The target is a bacterial VOC family protein.

Target sequence: MNGSQDQSEQSPITNVLAVVCVTDVERARGWYERALGRPVDREPMEGCLEWQLGDGGGLQVIADPEHAGHGMVTLGVDDIDAHVAVLRGRGLEVDGTHEGDMPEGATIRIAQLRDPDGNLVTFGEEPQTRPDSHQRTKAD

Starting nanobody, numbered sequentially along the chain: QVQLVESGGGLVQAGGSLRLSCAASGFTSNPDIMAWYRQAPGKEREWVAAIFVEDEEIKYADSVKGRFTISRDNAKNTVYLQMNSLKPEDTAVYYCYVGSDTSYWGQGTQVTVSA

Modelled complex:
Amino acid sequence: MNGSQDQSEQSPITNVLAVVCVTDVERARGWYERALGRPVDREPMEGCLEWQLGDGGGLQVIADPEHAGHGMVTLGVDDIDAHVAVLRGRGLEVDGTHEGDMPEGATIRIAQLRDPDGNLVTFGEEPQTRPDSHQRTKAD
Amino acid sequence: QVQLVESGGGLVQAGGSLRLSCAASGFTSNPDIMAWYRQAPGKEREWVAAIFVEDEEIKYADSVKGRFTISRDNAKNTVYLQMNSLKPEDTAVYYCYVGSDTSYWGQGTQVTVSA
Repeated sequence: MNGSQDQSEQSPITNVLAVVCVTDVERARGWYERALGRPVDREPMEGCLEWQLGDGGGLQVIADPEHAGHGMVTLGVDDIDAHVAVLRGRGLEVDGTHEGDMPEGATIRIAQLRDPDGNLVTFGEEPQTRPDSHQRTKAD
Repeated sequence: QVQLVESGGGLVQAGGSLRLSCAASGFTSNPDIMAWYRQAPGKEREWVAAIFVEDEEIKYADSVKGRFTISRDNAKNTVYLQMNSLKPEDTAVYYCYVGSDTSYWGQGTQVTVSA
């Protein structure tokens, strides 16, 4: 029933980018480089920083003082505990207690940060990455 | 006043090596991140190597992994890029970048790799 849609019914939409607005992209650059774990992947235009994340998606940080600080983005990770340790090792302040913070079910865990303008960046553990991803990361 | 001065660029044959240096001055505190970017004619500027200063974690772009090495001399506030096994595709202006309270960029140094 679901297997007949490969070639003939693909959406013409090929990508999605989340956008957060900041007052000054050069002030924000270092923060997002630390939060996302690498330097900017693209600068497609002046005042626009782009990271390519996951399989085909991304995040743009753009200079727009009028809308700065009102963004919310959630980024999926395989192992939230390992990711929080990395973020803190890079000097980022991470809100919440991730091992004991279970606002819904026991399987959903998040970590939240505020960028310099107040945009909310949330990392969440993907449901399919619970114990299997945790075991695989120790092999590295 | 913060100043970043790159040096070490030049012309080299494919398979050769170069070592870039970026001397940073005028900082009152440690940076958060130090990196090398490059820009070839007609292309977007792209990062090649970075150090996250607080935990000393290092990242490389896939195109340079195993060939380039970034390092830092804390006493001199200098960052280096050792570039080995150079390819013509590495031809670009290389920029030093330091992220702290804002972004700081050097003037760039040309690297040209001939076939």

All structures and binding effects described here were computed, and however plausible, none was measured.

## Variant 1: positions 99 and 102

The first variant, p.Gly99Ser + p.Thr102Arg, changed the binder's CDR3. Gly99 had no consistent contact with the target, and Thr102 only grazed target Glu26 and Arg27. The predicted affinity class improved, and this became the parent sequence.

Ser99 lightly touched target Gly30 and Glu33, while Arg102 brushed Glu26. Binder Ser103 gained a backbone hydrogen bond to Glu26 and packing against target Arg29. The loop may have settled better against this helix, but neither change could be credited alone.

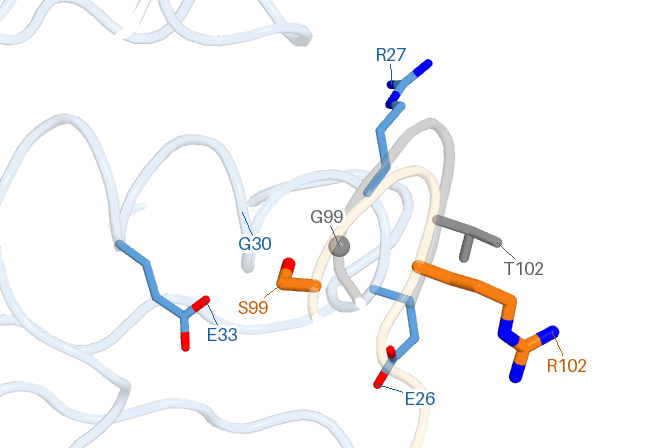
The p.Gly99Ser + p.Thr102Arg changes near target Glu26, Arg27, Gly30 and Glu33, with old side chains gray, new ones orange and target residues blue. In every panel, a dashed line is a polar contact in that particular model; the discussion ignores those that don't recur across predictions.

## Variant 2: positions 32 and 97

In p.Asp32Tyr + p.Tyr97His, the binder gave up a CDR1 aspartate salt-bridged to target Arg34 and a CDR3 tyrosine that lay against Arg29 and hydrogen-bonded to Glu33. Modelling suggested much poorer binding.

The nanobody adopted a different pose, with Tyr32 on target Glu33 and the Gly37–Pro39 loop, and His97 against Val86. Losing two polar anchors on one helix probably released the original arrangement.

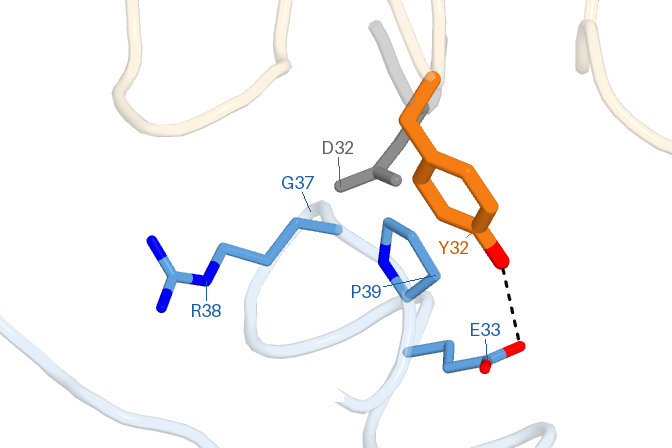
The p.Asp32Tyr change with target Glu33, Gly37, Arg38 and Pro39, the old binder overlaid on the new pose.

## Variant 3: positions 52 and 99

The changes p.Phe52Trp + p.Ser99Glu replaced a CDR2 ring nestled among target Glu33, Arg34, Gly37, Arg38 and Arg90, and a serine skimming Gly30 and Glu33. Predicted affinity was flagged as sharply down.

Trp52 hydrogen-bonded to the target's Glu33 backbone and reached Pro39 but lost Arg34. Glu99 put a negative charge beside target Glu33. Repulsion, the larger ring or both may have been responsible.

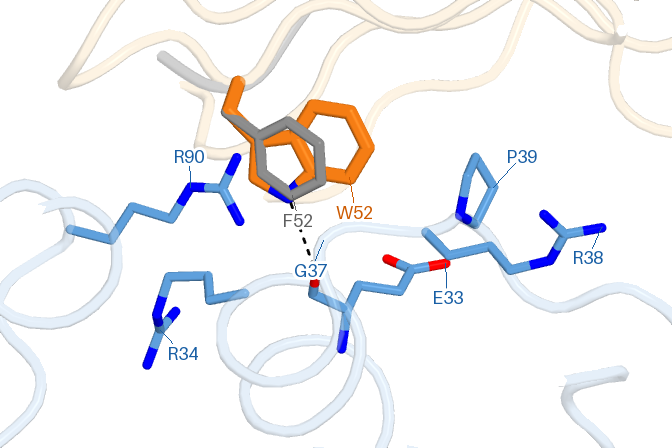
The p.Phe52Trp change among target Glu33, Arg34, Gly37, Arg38, Pro39 and Arg90.

## Variant 4: positions 32 and 55

Two binder aspartates were replaced in p.Asp32Lys + p.Asp55Glu. Asp32 had paired with target Arg34, while Asp55, in CDR2, had rested on Gly89 and paired with Arg90. Owing to these changes, the modelled complex weakened greatly.

Lys32 set a positive charge against target Arg34, and Glu55 only skimmed the Ala85–Arg90 stretch. Both salt bridges were gone, with the charge reversal the likelier source of harm.

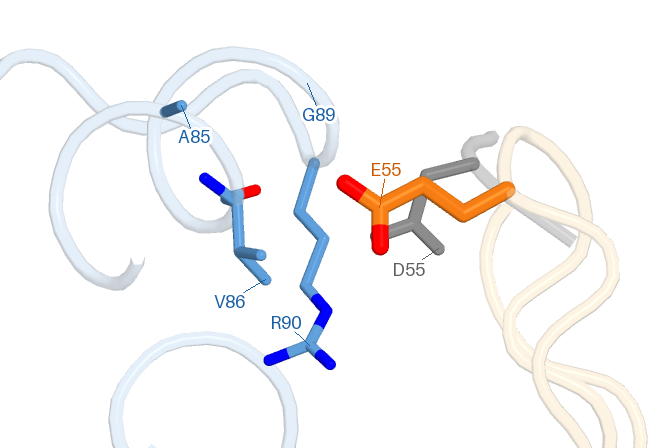
The p.Asp55Glu change beside target Ala85, Val86, Gly89 and Arg90.

## Variant 5: positions 102 and 103

The pair p.Arg102Asn + p.Ser103Trp returned to CDR3, where Arg102 brushed target Glu26 and Ser103 hydrogen-bonded to Glu26 while lying against Arg29. The predicted affinity class was severely compromised.

No reliable pose emerged, so there were no new contacts to read. Tryptophan may have been too bulky for a position so close to the target helix.

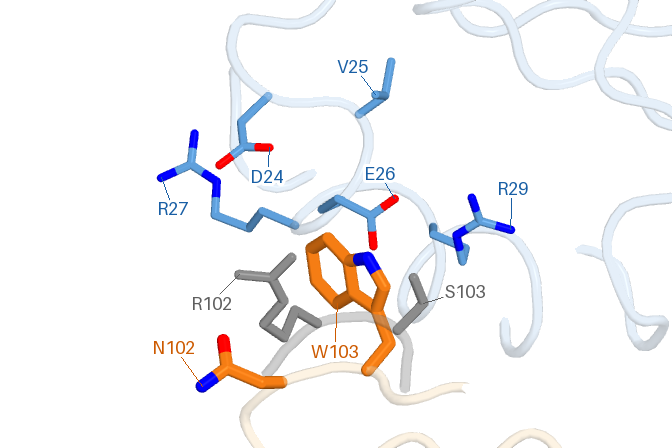
The p.Arg102Asn + p.Ser103Trp changes overlaid on the parent's pose, near target Asp24, Val25, Glu26, Arg27 and Arg29.

## Variant 6: positions 52 and 103

With p.Phe52Tyr + p.Ser103Arg, the binder ring between target Glu33, Arg34 and Arg90 gained a hydroxyl, and the serine bonded to Glu26 became long and cationic. The calculations suggested far poorer binding.

Tyr52 kept only target Gly37 and Arg90. Arg103 formed salt bridges with target Glu26 and Glu43, but lost the backbone hydrogen bond and sat near the like charge of Arg29. The new ion pairs apparently could not offset the lost fit.

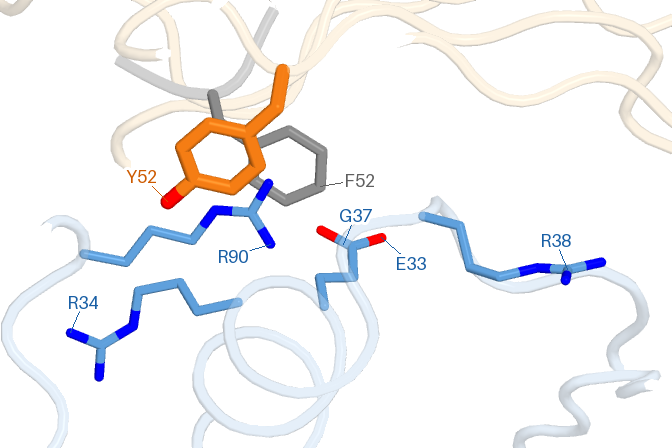
The p.Phe52Tyr change with target Glu33, Arg34, Gly37, Arg38 and Arg90.

## Variant 7: positions 32 and 52

The changes p.Asp32Leu + p.Phe52Pro took out the binder's salt-bridge partner for target Arg34 and the ring spanning Glu33 to Arg90. The flag on predicted affinity pointed steeply down.

The nanobody could not be placed with confidence. Leucine cannot pair with arginine, and proline offers little reach and constrains the backbone, so either could have contributed.

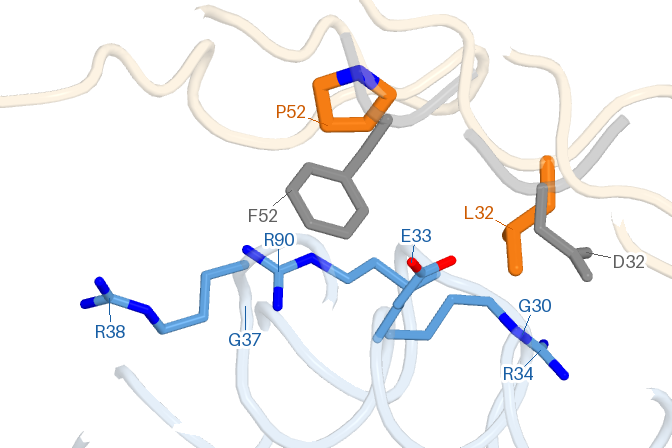
The p.Asp32Leu + p.Phe52Pro changes overlaid on the parent's pose, with target Gly30, Glu33, Arg34, Gly37, Arg38 and Arg90.

## Variant 8: positions 33 and 52

In p.Ile33Met + p.Phe52Lys, the binder's CDR1 isoleucine, which touched target Pro39, was replaced along with the phenylalanine beside Arg34, Arg38 and Arg90. With these changes, the complex was predicted to weaken drastically.

The pose was again uncertain. Lysine probably suited the arginine-lined site poorly, though the methionine's effect could not be separated.

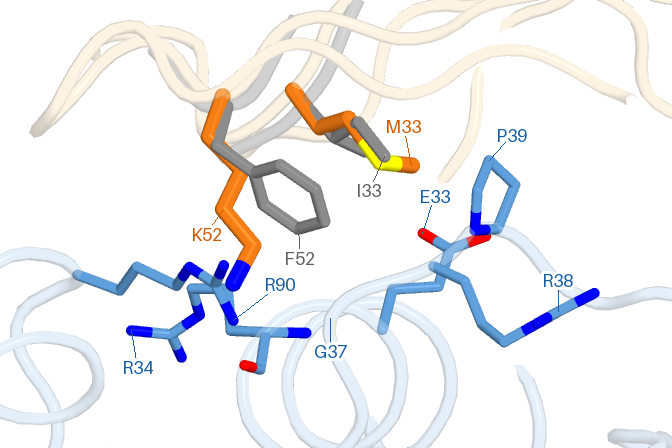
The p.Ile33Met + p.Phe52Lys changes overlaid on the parent's pose, with target Glu33, Arg34, Gly37, Arg38, Pro39 and Arg90.

## Variant 9: positions 101 and 103

The variant p.Asp101Ala + p.Ser103Arg altered a CDR3 aspartate in marginal contact with target Glu26 and Arg27, and the serine held against Glu26 and Arg29. Its computed affinity class dropped a long way.

Ala101 made no lasting contact. Arg103 again bridged to target Glu26 and Glu43, approached Arg29 and lacked the backbone hydrogen bond. Two large losses with different partner changes made this arginine the main suspect.

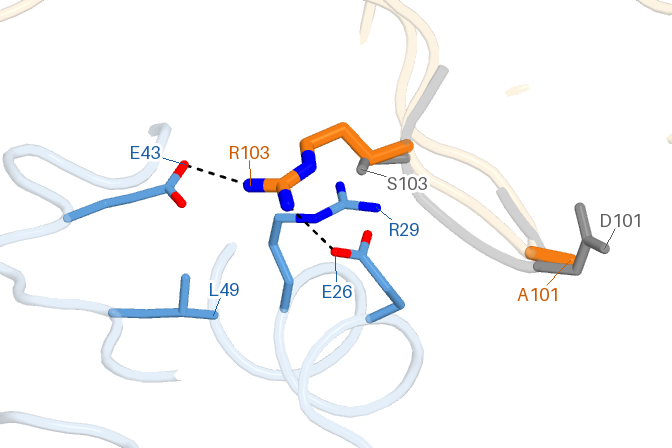
The p.Asp101Ala + p.Ser103Arg changes with target Glu26, Arg29, Glu43 and Leu49.

## Variant 10: positions 55 and 103

The changes p.Asp55Asn + p.Ser103Ala removed the binder charge that paired with target Arg90 next to Gly89, and the hydroxyl that bonded to Glu26. Modelling suggested better binding, and this became the parent sequence.

Asn55 traded the salt bridge for a hydrogen bond to the target's Gly89 backbone, plausibly because an amide can donate to a carbonyl where a carboxylate cannot. Ala103 kept the backbone bond to target Glu26 and the contact with Arg29, suggesting that small size mattered more than the hydroxyl. Their separate contributions remained unknown.

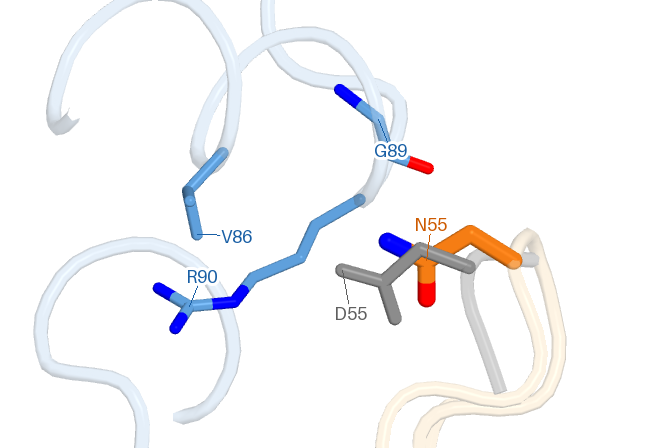
The p.Asp55Asn change beside target Val86, Gly89 and Arg90.

## Variant 11: positions 50 and 52

Both changes in p.Ala50Trp + p.Phe52Lys fell in CDR2, where Ala50 sat on target Pro39 and Phe52 touched Glu33, Arg34, Gly37 and Arg90. Predicted affinity was flagged as far lower.

The pose shifted. Trp50 covered target Arg38 and Pro39, while binder Tyr37 and Trp47 lost contacts with that loop. Lys52 bonded to the target's Gly37 backbone but lay near Arg90. Crowding and repulsion were both plausible causes.

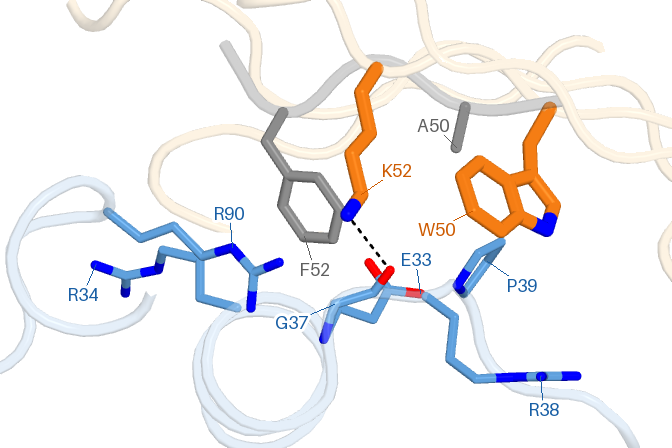
The p.Ala50Trp + p.Phe52Lys changes with target Glu33, Arg34, Gly37, Arg38, Pro39 and Arg90.

## Variant 12: positions 50 and 97

The pair p.Ala50Met + p.Tyr97Asn lengthened the binder residue on target Pro39 and shortened the one hydrogen-bonding to Arg29 and Glu33. As a result, the modelled complex weakened.

Met50 added contact with target Glu33, but Asn97 scarcely reached Arg29, and binder Tyr37 lost its hold on target Pro39 and Val40. Asparagine was probably too short to do the tyrosine's work.

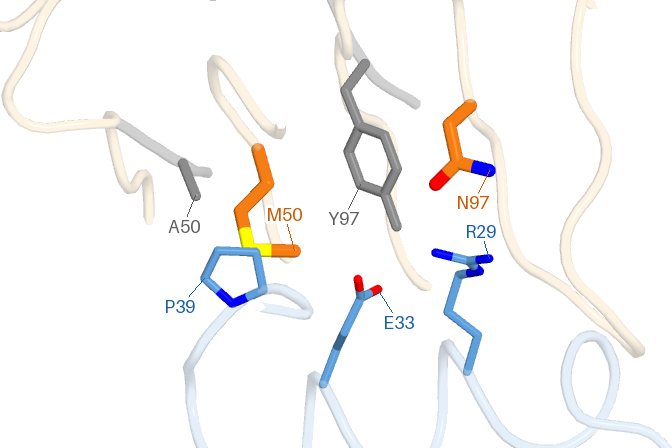
The p.Ala50Met + p.Tyr97Asn changes with target Arg29, Glu33 and Pro39.

## Variant 13: positions 32 and 102

Before p.Asp32Glu + p.Arg102Leu, binder Asp32 lay against target Gly30 and paired with Arg34, while Arg102 rested on Glu26. The predicted affinity class was compromised.

Glu32 preserved the salt bridge but left Gly30, and Leu102 moved to target Arg27. Binder Ser99 and Ala103 lost their hydrogen bonds to target Glu33 and Glu26, so a loosened CDR3 may explain the decline.

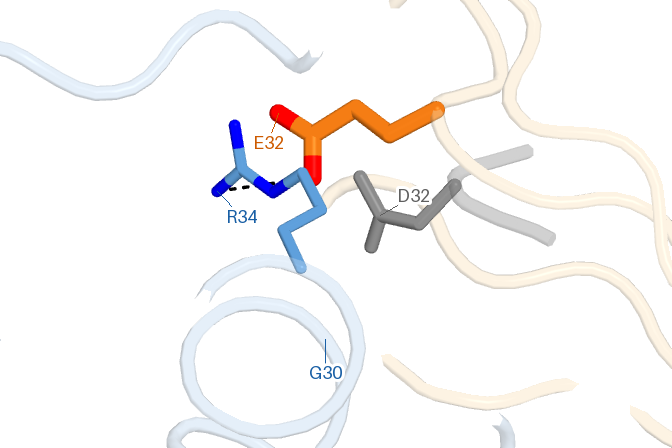
The p.Asp32Glu change beside target Gly30 and Arg34.

## Variant 14: positions 55 and 57

The CDR2 changes p.Asn55Gln + p.Glu57Pro replaced the amide bonded to the target's Gly89 backbone and the glutamate paired with Arg90. The calculations pointed to much poorer binding.

Gln55 only grazed target Val86, and Pro57 hardly met Arg90. Binder Phe52 also came away from target Glu33 and Arg34, suggesting that losing both polar links disturbed the wider loop.

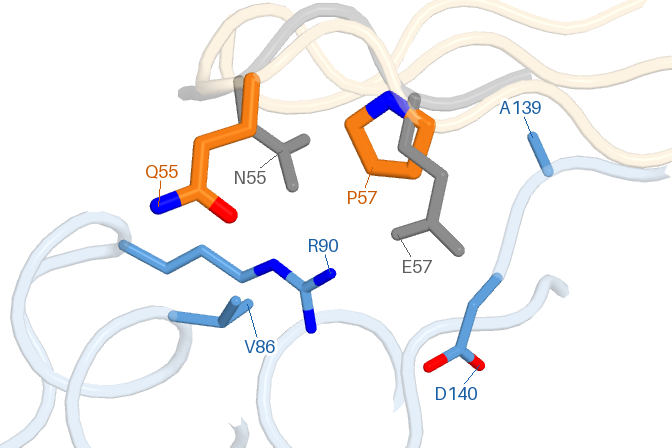
The p.Asn55Gln + p.Glu57Pro changes with target Val86, Arg90, Ala139 and Asp140, the old binder overlaid on the new pose.

## Variant 15: positions 52 and 97

In p.Phe52Tyr + p.Tyr97Asn, two binder aromatics were changed: Phe52, against target Glu33, Arg34, Gly37 and Arg90, and Tyr97, bonded to Arg29 and Glu33. The predicted affinity flag went down.

Tyr52 kept most of the packing and added hydrogen bonds to the target backbone at Glu33 and Arg38. As in variant 12, Asn97 made little contact and binder Tyr37 left target Pro39 and Val40, which implicated the shared change at position 97.

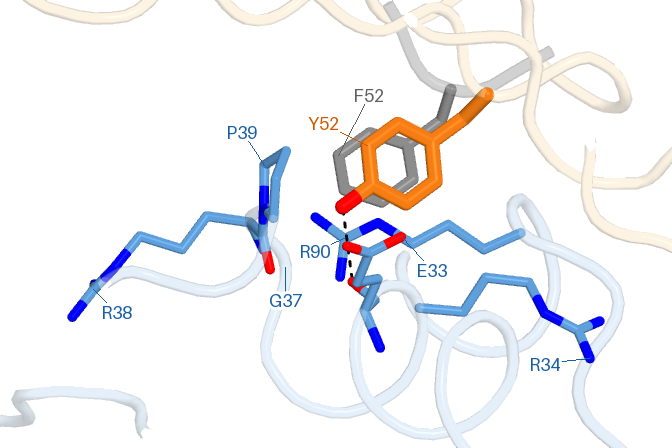
The p.Phe52Tyr change among target Glu33, Arg34, Gly37, Arg38, Pro39 and Arg90.

## Variant 16: positions 57 and 101

The changes p.Glu57Val + p.Asp101Lys removed two binder acids, one salt-bridged to target Arg90 and the other just touching Glu26. Owing to this pair, the complex was predicted to weaken greatly.

Val57 had no stable contact, binder Glu54 slipped off Arg90, and Lys101 only brushed target Glu26 and Arg27. Losing the Arg90 salt bridge was the clearest explanation, although the charge reversal at 101 may have contributed.

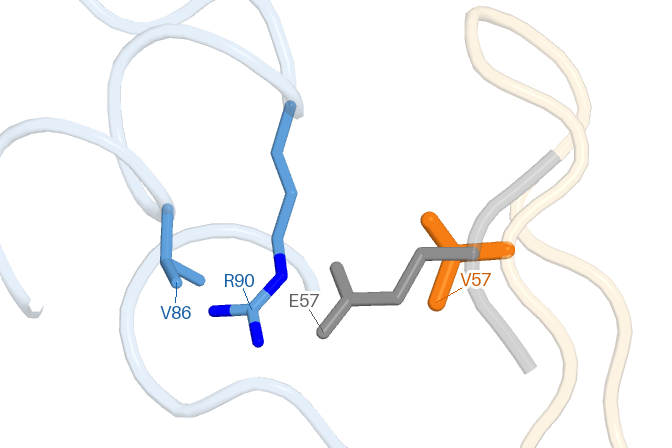
The p.Glu57Val change near target Val86 and Arg90.

## Variant 17: positions 52 and 103

The variant p.Phe52Trp + p.Ala103Trp enlarged the binder ring between target Arg34 and Arg90, and the alanine tucked against Glu26 and Arg29. Its predicted affinity class fell steeply.

No dependable pose was found, as with the earlier tryptophan at 103. Excess bulk at one or both sites was the likely cause.

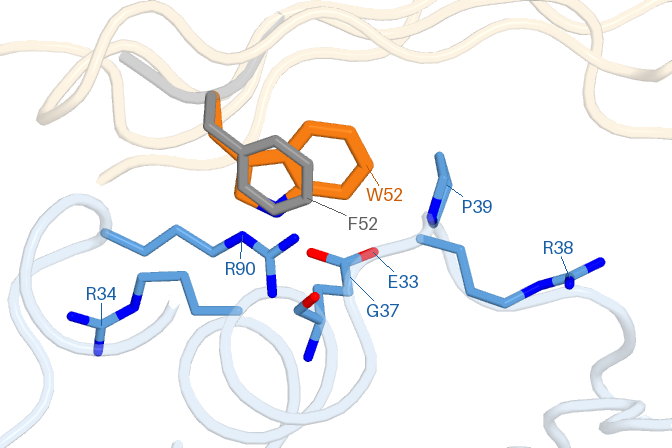
The p.Phe52Trp change overlaid on the parent's pose, with target Glu33, Arg34, Gly37, Arg38, Pro39 and Arg90.

## The resulting design

The best design was variant 10, carrying p.Asp55Asn + p.Gly99Ser + p.Thr102Arg + p.Ser103Ala. It was predicted to bind far better than the starting nanobody, with a confidently modelled interface.

Final sequence: QVQLVESGGGLVQAGGSLRLSCAASGFTSNPDIMAWYRQAPGKEREWVAAIFVENEEIKYADSVKGRFTISRDNAKNTVYLQMNSLKPEDTAVYYCYVSSDRAYWGQGTQVTVSA

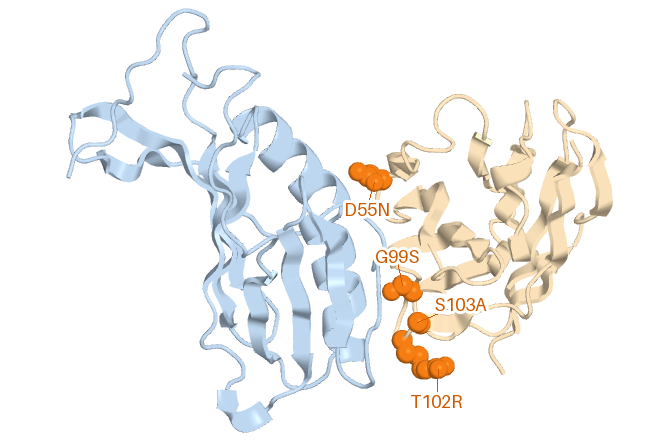
The whole final complex, with the target pale blue, the binder pale orange and side chains that differ from the start as orange spheres.

## What the target wants

Along the target's Glu26–Arg34 helix, the predictions favored binder Asp32 pairing with Arg34 and Tyr97 reaching both Arg29 and Glu33. They also favored a closely fitting CDR3, with Ser99 bonded to Glu33, Arg102 against Glu26, and a small residue at 103 whose backbone could bond to Glu26.

Between that helix and target Arg90, the preferred binder residue was Phe52, supported by Glu57 as the salt-bridge partner for Arg90 and Asn55 bonding to the Gly89 backbone. On the target's Arg38–Arg42 loop, the best model kept a small Ala50 over Pro39, alongside framework Tyr37, Trp47 and Glu44, which were never varied.

The predictions disfavored variants with lysine at binder position 32 or 52, glutamate at 99, a large side chain at 50 or 103, a shorter one at 97, or no acid at 57. Because changes always came in pairs, these preferences remain inferences. Overall, the models favored small adjustments that preserved close fit and backbone hydrogen bonds over added bulk or extra salt bridges.